# Side-chain edits in a minibinder for a DUF4291 domain-containing protein

The target is a DUF4291 domain-containing protein.

Target sequence: MEEVPKRQVRARYDERTVTVYQAFRPEIGDPAVAEGRFPEAFGLDRMTWIKPSFRWLMHRSDWARSPGQERILGVVITRQGFDAALESAVLSGYTSGLHASKAEWQRALRRSPARVQWDPERDVRLQPLPHRSLQLGLGGELVRRYAEEWLVRIEDLTPLARELHATGDAGLLPPERPYPVPPGAAARLGVTG

Starting binder sequence: MKKEVEELLRYIRSGQTAKAFPLIRRLAARDSLRLERALARGGIDYDDLLNILQRARQEEEEQ

Co-folded model of the target and the binder:
């Protein structure tokens, strides 16, 4: 068992790219996979939420069985884009000790197009772990940049979700490891390791 | 939580945010991830669901 800091970003990544996960209806997911880019139905005029934790998304989507989440996409994006989003993000809730005041938090929120939320991480059986995994909300212009500038490729991971549900084989999980968050963003977002 | 989630879905679908947000906050305080899964089973689009939940949380924090 691996010791994980309470709030650490973990992801599948290499030198140039990082993989994030999203769950969509077939009307979004199927064209996205087929064309390698998001269809109009994806929508560029609302915040979209991306997750570097596959297991957390499996808890959220019930292994792709939840209505509206029947397709699991691995969205490979540039690290430059992912880091830029983290550098612009603020916590979606006020946190004493990280924000000097609610007024300062509210100002940061109004100025920032991106949000971070920390939720309990899950094991392969979807039981909550004592540490947290990241949700990153991309708003404003960042939605377009994510979909049109940062996007490298889209993978259909729905079959993987189904196989993991059927087998419980932790060896099939994407290899996620500590992601080096830019230091200023790490402090602002409450990263502890 | 089943009956309350059905009521919440009606408020969300009809745009009654003033009624939806207090119910979201109450249910999320009990178990936010369970609420999210229950609402997803009701067919709310993934991003719309997370955006609604985030807005309800933000409104509470600003008060």
């Amino acid at each position: 068992m691996e010791e994980v800091p309470k709030r650490q970003v973990r992801a599948r990544y290499d030198e140039r790219t990082v993989t994030v996960y999203q769950a969509f209806r077939p009307e979004i997911g199927d064209p996205a996979v087929a064309e390698g880019r998001f269809p109009e139905a994806f929508g560029l005029d609302r915040m979209t939420w991306i997750k570097p934790s596959f297991r957390w998304l499996m808890h959220r989507s019930d292994w792709a069985r939840s209505p509206g989440q029947e397709r699991i996409l691995g969205v490979v994006i540039t690290r430059q884009g992912f880091d830029a989003a983290l550098e612009s993000a603020v916590l979606s809730g006020y946190t004493s000790g990280l924000h000097a005041s609610k007024a300062e938090w509210q100002r940061a929120l109004r100025r920032s197009p991106a949000r971070v939320q920390w939720d309990p991480e899950r094991d392969v059986r979807l039981q909550p772990l004592p540490h947290r995994s990241l949700q990153l909300g991309l708003g404003g212009e960042l939605v377009r940049r994510y979909a049109e500038e940062w996007l490298v490729r889209i993978e259909d991971l729905t079959p993987l979700a189904r196989e993991l549900h059927a087998t419980g084989d932790a060896g099939l999980l994407p290899p996620e490891r500590p992601y080096p968050v830019p230091p200023g963003a790490a402090a602002r977002l409450g990263v502890t390791g | 939580m089943k009956k309350e989630v059905e009521e919440l879905l009606r408020y969300i679908r009809s745009g009654q945010t003033a009624k939806a947000f207090p119910l979201i906050r109450r249910l999320a305080a009990r178990d936010s991830l369970r609420l999210e899964r229950a609402l997803a089973r009701g067919g709310i689009d993934y991003d719309d669901l997370l955006n609604i939940l985030q807005r309800a949380r933000q409104e509470e924090e600003e008060q």

All structures and binding outcomes here are computed predictions, and none has been measured.

## Mutant 1: N51D

Q: Is N51D harmful or helpful?

A: Very harmful, the prediction says. In the parent sequence, N51 on binder helix 4 hydrogen-bonds to the target's W49 and to the backbone of its M47. Aspartate has a similar shape, yet the mutant cannot be placed reliably on the target. The site may need the amide's hydrogen-bond donor, or may dislike a negative charge. We keep N51.

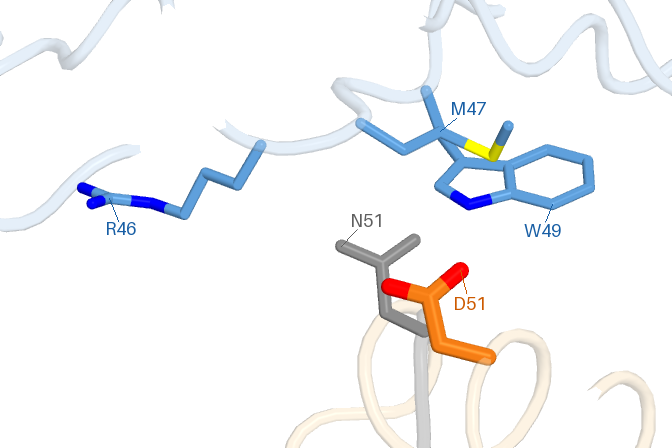
N51D near target R46, M47 and W49, with the old side chain gray, the new one orange and target residues blue. Only one of the repeated predictions is pictured each time, with dashes for its possible hydrogen bonds; the text goes by what most predictions agree on, which may be fewer bonds.

## Mutant 2: D47I and D48F

Q: How would binding shift if the binder took on D47I and D48F?

A: It would likely weaken sharply. On helix 4, D47 hydrogen-bonds to target T48 and the backbone of target W49, while D48 forms a salt bridge with target R46. Hydrophobic side chains can do neither job, and no convincing complex emerges. We cannot divide the blame from this pair, and we drop both edits.

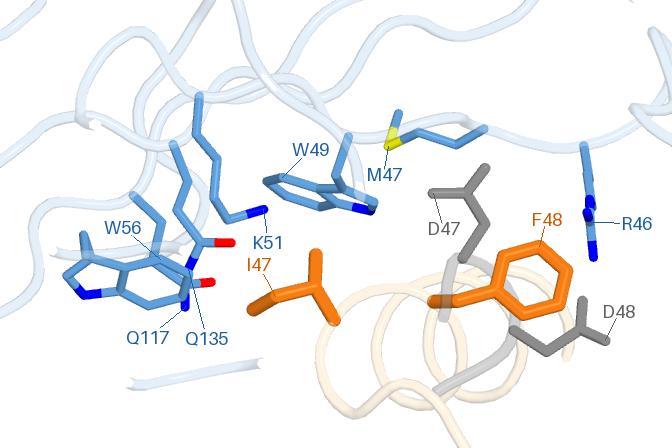
D47I and D48F laid onto the parent's pose, with target residues including R46, M47 and W49.

## Mutant 3: A40H

Q: Would you rate A40H as positive, negative or null for affinity?

A: Negative, most likely. A40, on binder helix 3, only grazes the target's loop residues P67 and Q69. With histidine, the binder's placement becomes uncertain. Perhaps the gap suits a methyl group and is too narrow for a ring. Alanine stays.

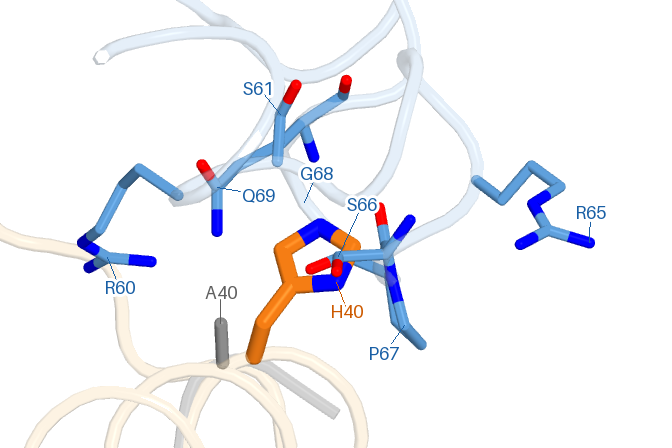
A40H laid onto the parent's pose, with target residues including R60, P67 and Q69.

## Mutant 4: D48Y

Q: Will the target be bound less tightly after D48Y?

A: Yes, far less tightly, by prediction. Tyrosine lacks the negative charge that pairs D48 with target R46, and the model finds no dependable binding mode. Since binder D47 is intact this time, replacing D48 is damaging enough by itself. The parent sequence stands.

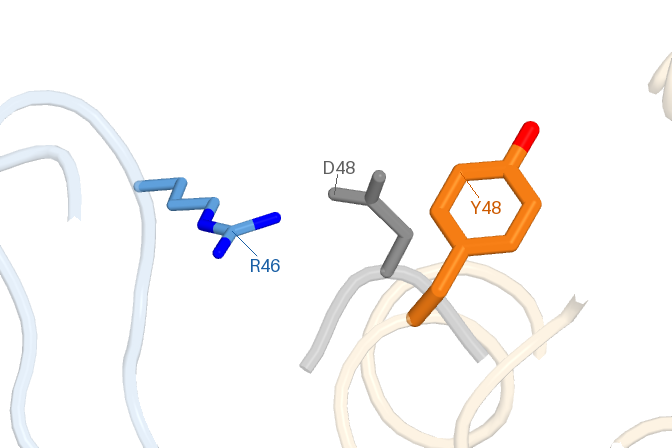
D48Y laid onto the parent's pose, beside target R46.

## Mutant 5: Q54M

Q: In your view, is Q54M a gain or a loss for binding?

A: A predicted gain. Q54, on helix 4, rests against target W49. Methionine keeps that contact and also reaches target S92 and R115. Nearby, binder Q58 gains a hydrogen bond to the backbone of target S92 and loses contact with target L109. A flexible, nonpolar chain plausibly fills the space beside the tryptophan better than an amide does. Q54M enters the parent sequence.

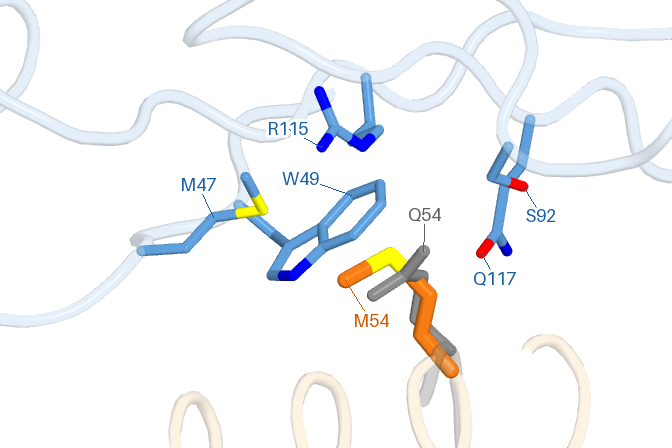
Q54M with target M47, W49, S92, R115 and Q117.

## Mutant 6: E62M

Q: Gain, loss or no change from E62M?

A: A computed gain. At the far end of helix 4, glutamate and methionine both lie against W105 and Q106 on a target helix, so new partners do not explain the result. Methionine probably suits the tryptophan's nonpolar face better than a carboxylate, which is costly to take out of water. We carry E62M forward.

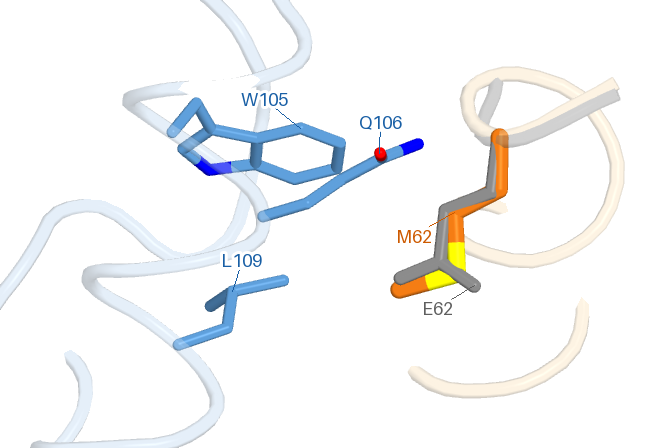
E62M with target W105, Q106 and L109.

## Mutant 7: N51L and M54N

Q: Are N51L and M54N together harmful or helpful?

A: Very harmful, apparently, and the model no longer settles on a bound arrangement. Leucine cannot make N51's hydrogen bonds to target M47 and W49. Asparagine is shorter and more polar than M54, which spans target W49, S92 and R115. Either helix 4 edit could be responsible, and neither is kept.

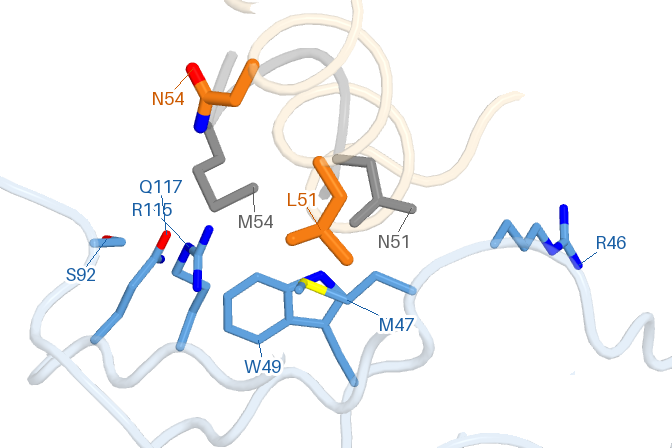
N51L and M54N laid onto the parent's pose, with target residues including M47, W49, S92 and R115.

## Mutant 8: D48I

Q: How would binding shift with D48I?

A: It would likely weaken greatly. D48 both leans on target R46 and pairs with its charge, whereas the isoleucine mutant has no trustworthy placement. An aromatic and an aliphatic replacement now fare alike, which points to the lost salt bridge as the cause. D48 remains.

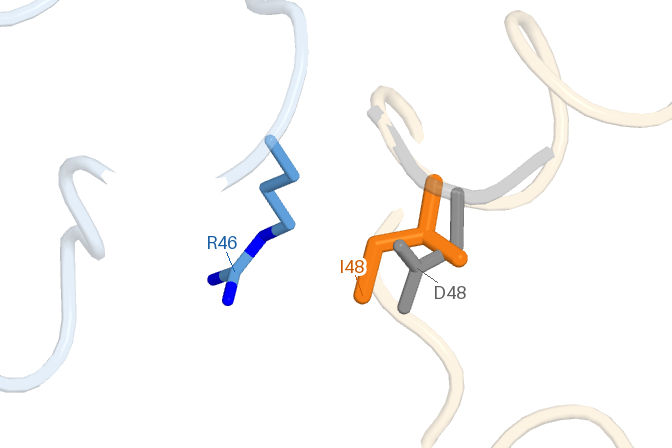
D48I beside target R46.

## Mutant 9: M54F

Q: Is M54F positive, negative or null for affinity?

A: Strongly negative, most likely. Phenylalanine still meets target W49 and now touches Q117, but gives up the target's S92 and R115. Binder Q58 also loses its hydrogen bond to target S92 and its contact with target W105. Being hydrophobic seems insufficient here: a rigid ring may not fit where methionine can bend. We keep M54.

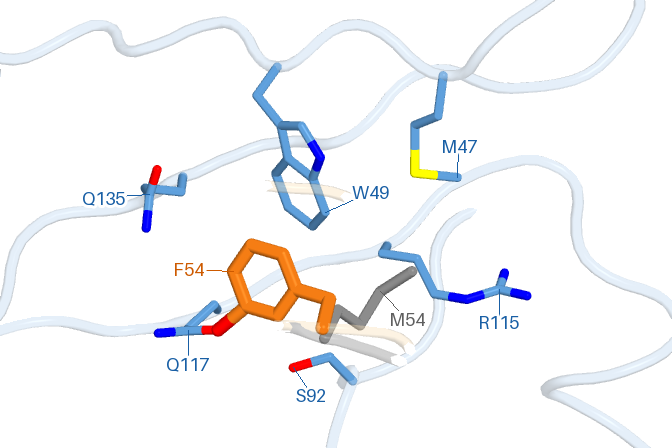
M54F with target residues including W49, S92, R115 and Q117.

## Mutant 10: E61Q

Q: Will the target be held less tightly after E61Q?

A: No, more tightly, according to the prediction. E61, late in helix 4, touches target W105, hydrogen-bonds to the backbone of target Y94, and uses its own backbone to bond with target K102. Glutamine retains all this and adds packing against target G93 and Y94. A neutral amide may settle against that loop more easily than a charged group. E61Q joins the parent sequence.

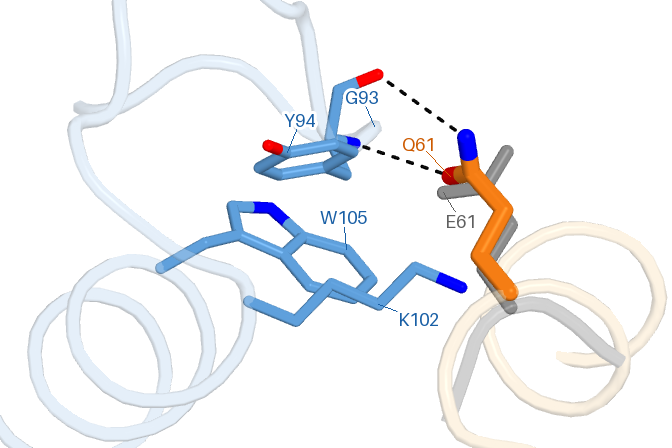
E61Q with target G93, Y94, K102 and W105.

## Mutant 11: Y46A

Q: Gain, loss or no change from Y46A?

A: No real change is predicted. Y46, at the start of helix 4, hydrogen-bonds to target K51 and lies against target R60 and Q69. Alanine keeps only the Q69 contact. The ring looks well connected, yet its net contribution appears small. With no advantage to the edit, the parent sequence keeps Y46.

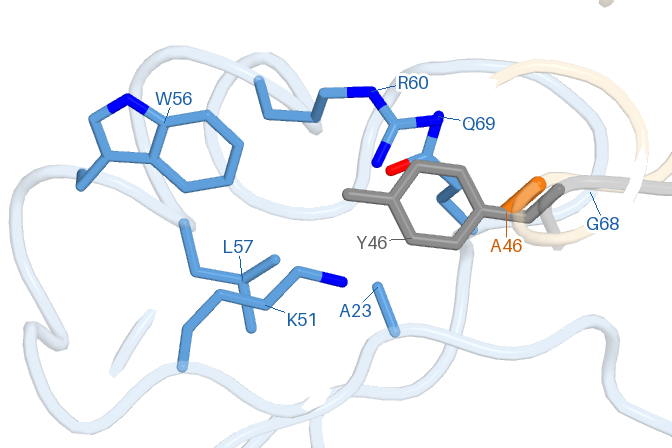
Y46A with target residues including K51, R60 and Q69.

## Mutant 12: Y46G

Q: Is Y46G a gain or a loss for binding, would you say?

A: Seemingly neither; the prediction is a wash. Glycine gives up tyrosine's contacts with target K51, R60 and Q69 and makes no lasting ones of its own. It often destabilizes helices, but may cost little so near the start of one. This side chain looks dispensable, though we leave it in place.

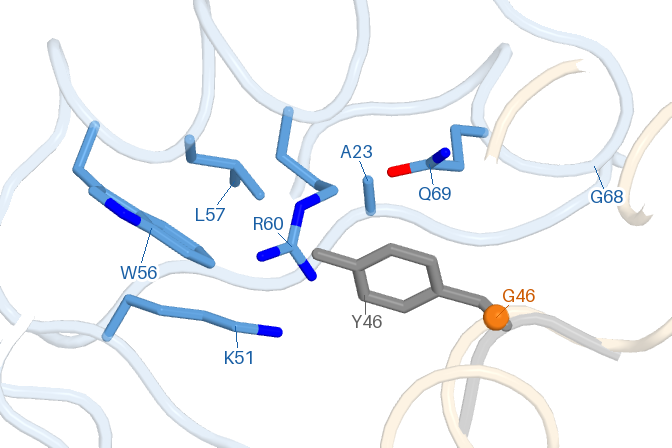
Y46G with target residues including K51, R60 and Q69.

## Mutant 13: M62L

Q: Is M62L harmful or helpful?

A: Neither, apparently. In the model, leucine sits against target W105 and Q106 just as methionine does. Recall that glutamate ranks below methionine here, so the position seems to reward nonpolar character without demanding one particular shape. M62 stays.

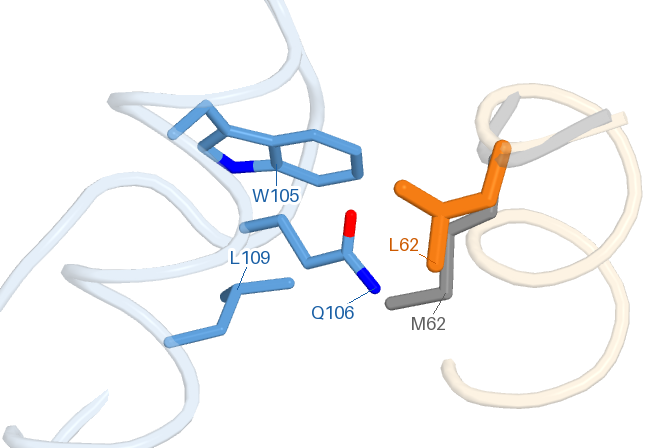
M62L with target W105, Q106 and L109.

## Mutant 14: L49F and L50Q

Q: How would binding shift if the binder took on L49F and L50Q?

A: It would probably strengthen. Position 49 on binder helix 4 has no persistent target contact as either residue. L50 touches target W49 and R60; glutamine keeps the former, leaves the latter and hydrogen-bonds to target Q117. Elsewhere, binder E36 gains a hydrogen bond to target Q69, while binder Y46 leaves Q69 to touch target W49 and hydrogen-bond to target Q135.

An amide that finds a polar partner is an attractive explanation, but phenylalanine could also adjust the binder's own packing. The credit belongs to the pair, and both edits go forward.

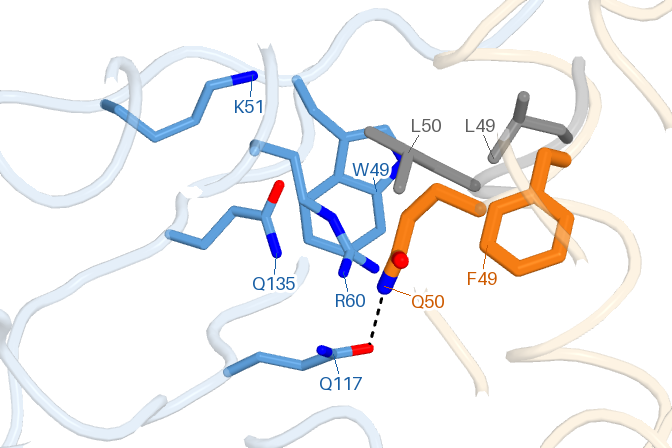
L49F and L50Q with target W49, K51, R60, Q117 and Q135.

## Mutant 15: E36F

Q: Would you rate E36F as positive, negative or null for affinity?

A: Null, most likely. E36, on helix 3, forms a salt bridge with target R60 and a hydrogen bond with target Q69. Phenylalanine simply rests against Q69. Binder L33 gains contact with target H59, while binder A40 and R41 lose contact with target P67. The changes may offset one another, or this salt bridge may matter little. We retain E36.

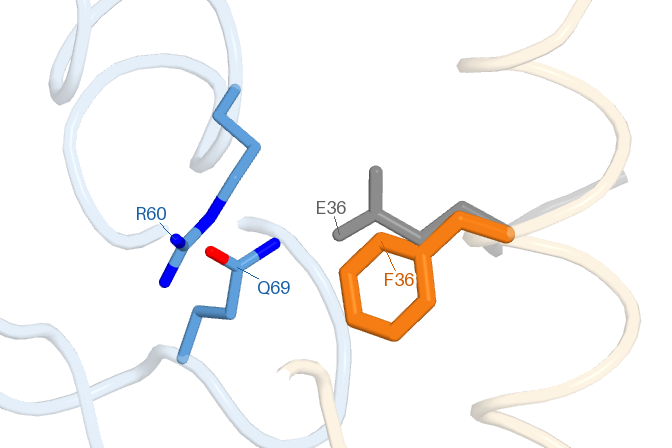
E36F with target R60 and Q69.

## Mutant 16: A40V

Q: Will the target be bound less tightly after A40V?

A: Yes, weaker binding is expected. Valine touches target P67 as alanine does, but binder E36 loses its hydrogen bond to target Q69. The branched side chain may nudge helix 3 away from this loop. As with histidine, extra bulk seems unwelcome, so A40 stays.

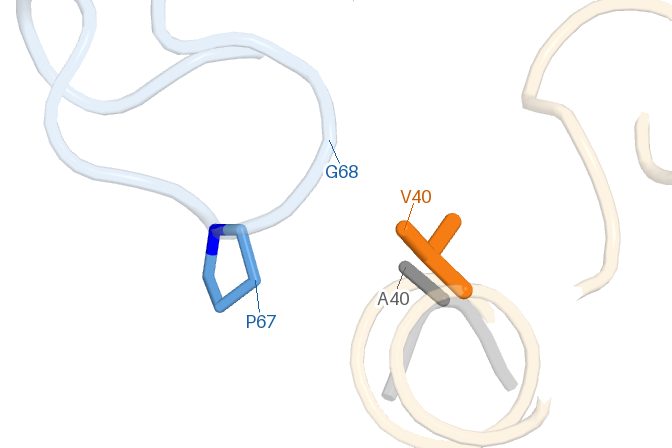
A40V with target P67 and G68.

## Mutant 17: Y46K

Q: Gain, loss or no change from Y46K?

A: Essentially no change, as computed. In the current parent sequence, Y46 contacts target W49, R60 and Q135. Lysine instead lies against target A23, F24 and Q69, hydrogen-bonds to the A23 backbone, and bonds through its own backbone to target R60. Binder L33, R37 and Q50 gain contacts too, with target H59, P67 and R60 respectively. New contacts need not mean a better design, and the edit is not adopted.

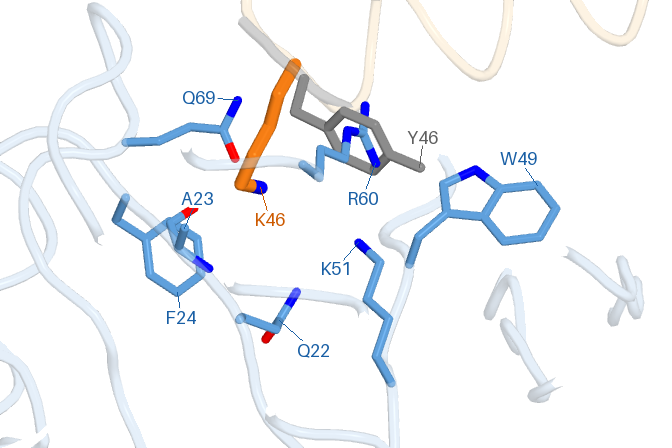
Y46K with target residues including A23, F24, W49, R60 and Q69.

## Mutant 18: N51Q

Q: Would you call N51Q a gain or a loss for binding?

A: A predicted loss. Glutamine offers the same amide on a chain one carbon longer, but it only brushes target M47 and lacks N51's hydrogen bonds to that residue and to target W49. Binder E36 also loses its packing against target R60. Taken with N51D, this suggests that length and chemistry both matter. We keep N51.

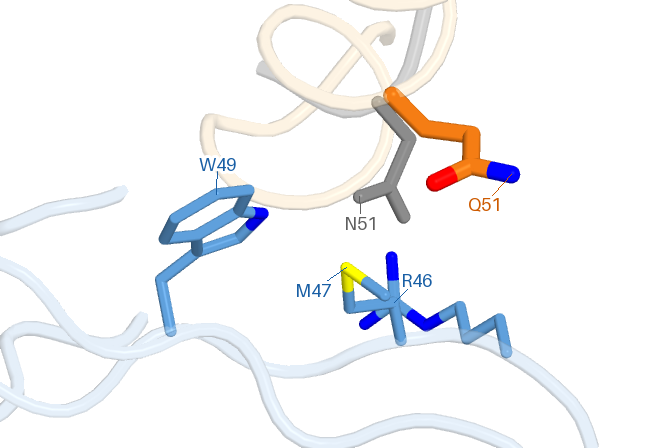
N51Q with target R46, M47 and W49.

## The resulting design

The best design is mutant 14, which carries L49F, L50Q, Q54M, E61Q and E62M. It is predicted to bind far better than the starting sequence, and its interface is modelled with confidence.

Final binder sequence: MKKEVEELLRYIRSGQTAKAFPLIRRLAARDSLRLERALARGGIDYDDFQNILMRARQEEQMQ

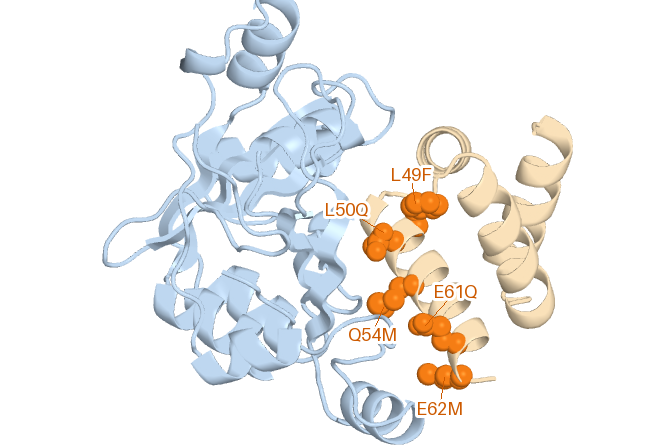
The whole final complex, with the target pale blue, the binder pale orange and the side chains that differ from the start as orange spheres.

## What this target wants from a binder

The predictions favor an interface carried mainly by binder helix 4, beginning with precise polar contacts. Aspartate at 48 pairs with target R46, and asparagine at 51 hydrogen-bonds to target M47 and W49. Binder D47 bonds to the same stretch and looks worth keeping, though it is never edited alone.

Further along the helix, they favor flexible methionine at 54 beside target W49, neutral glutamine at 61 against target G93 and Y94, and methionine or leucine at 62 against target W105. Binder F49 and Q50 are favored as a pair. Binder position 40 does best as a small alanine, while 36 and 46 tolerate the replacements tried.

The predictions argue against removing the charge at binder position 48, altering the asparagine at 51, putting phenylalanine at 54 or adding bulk at 40.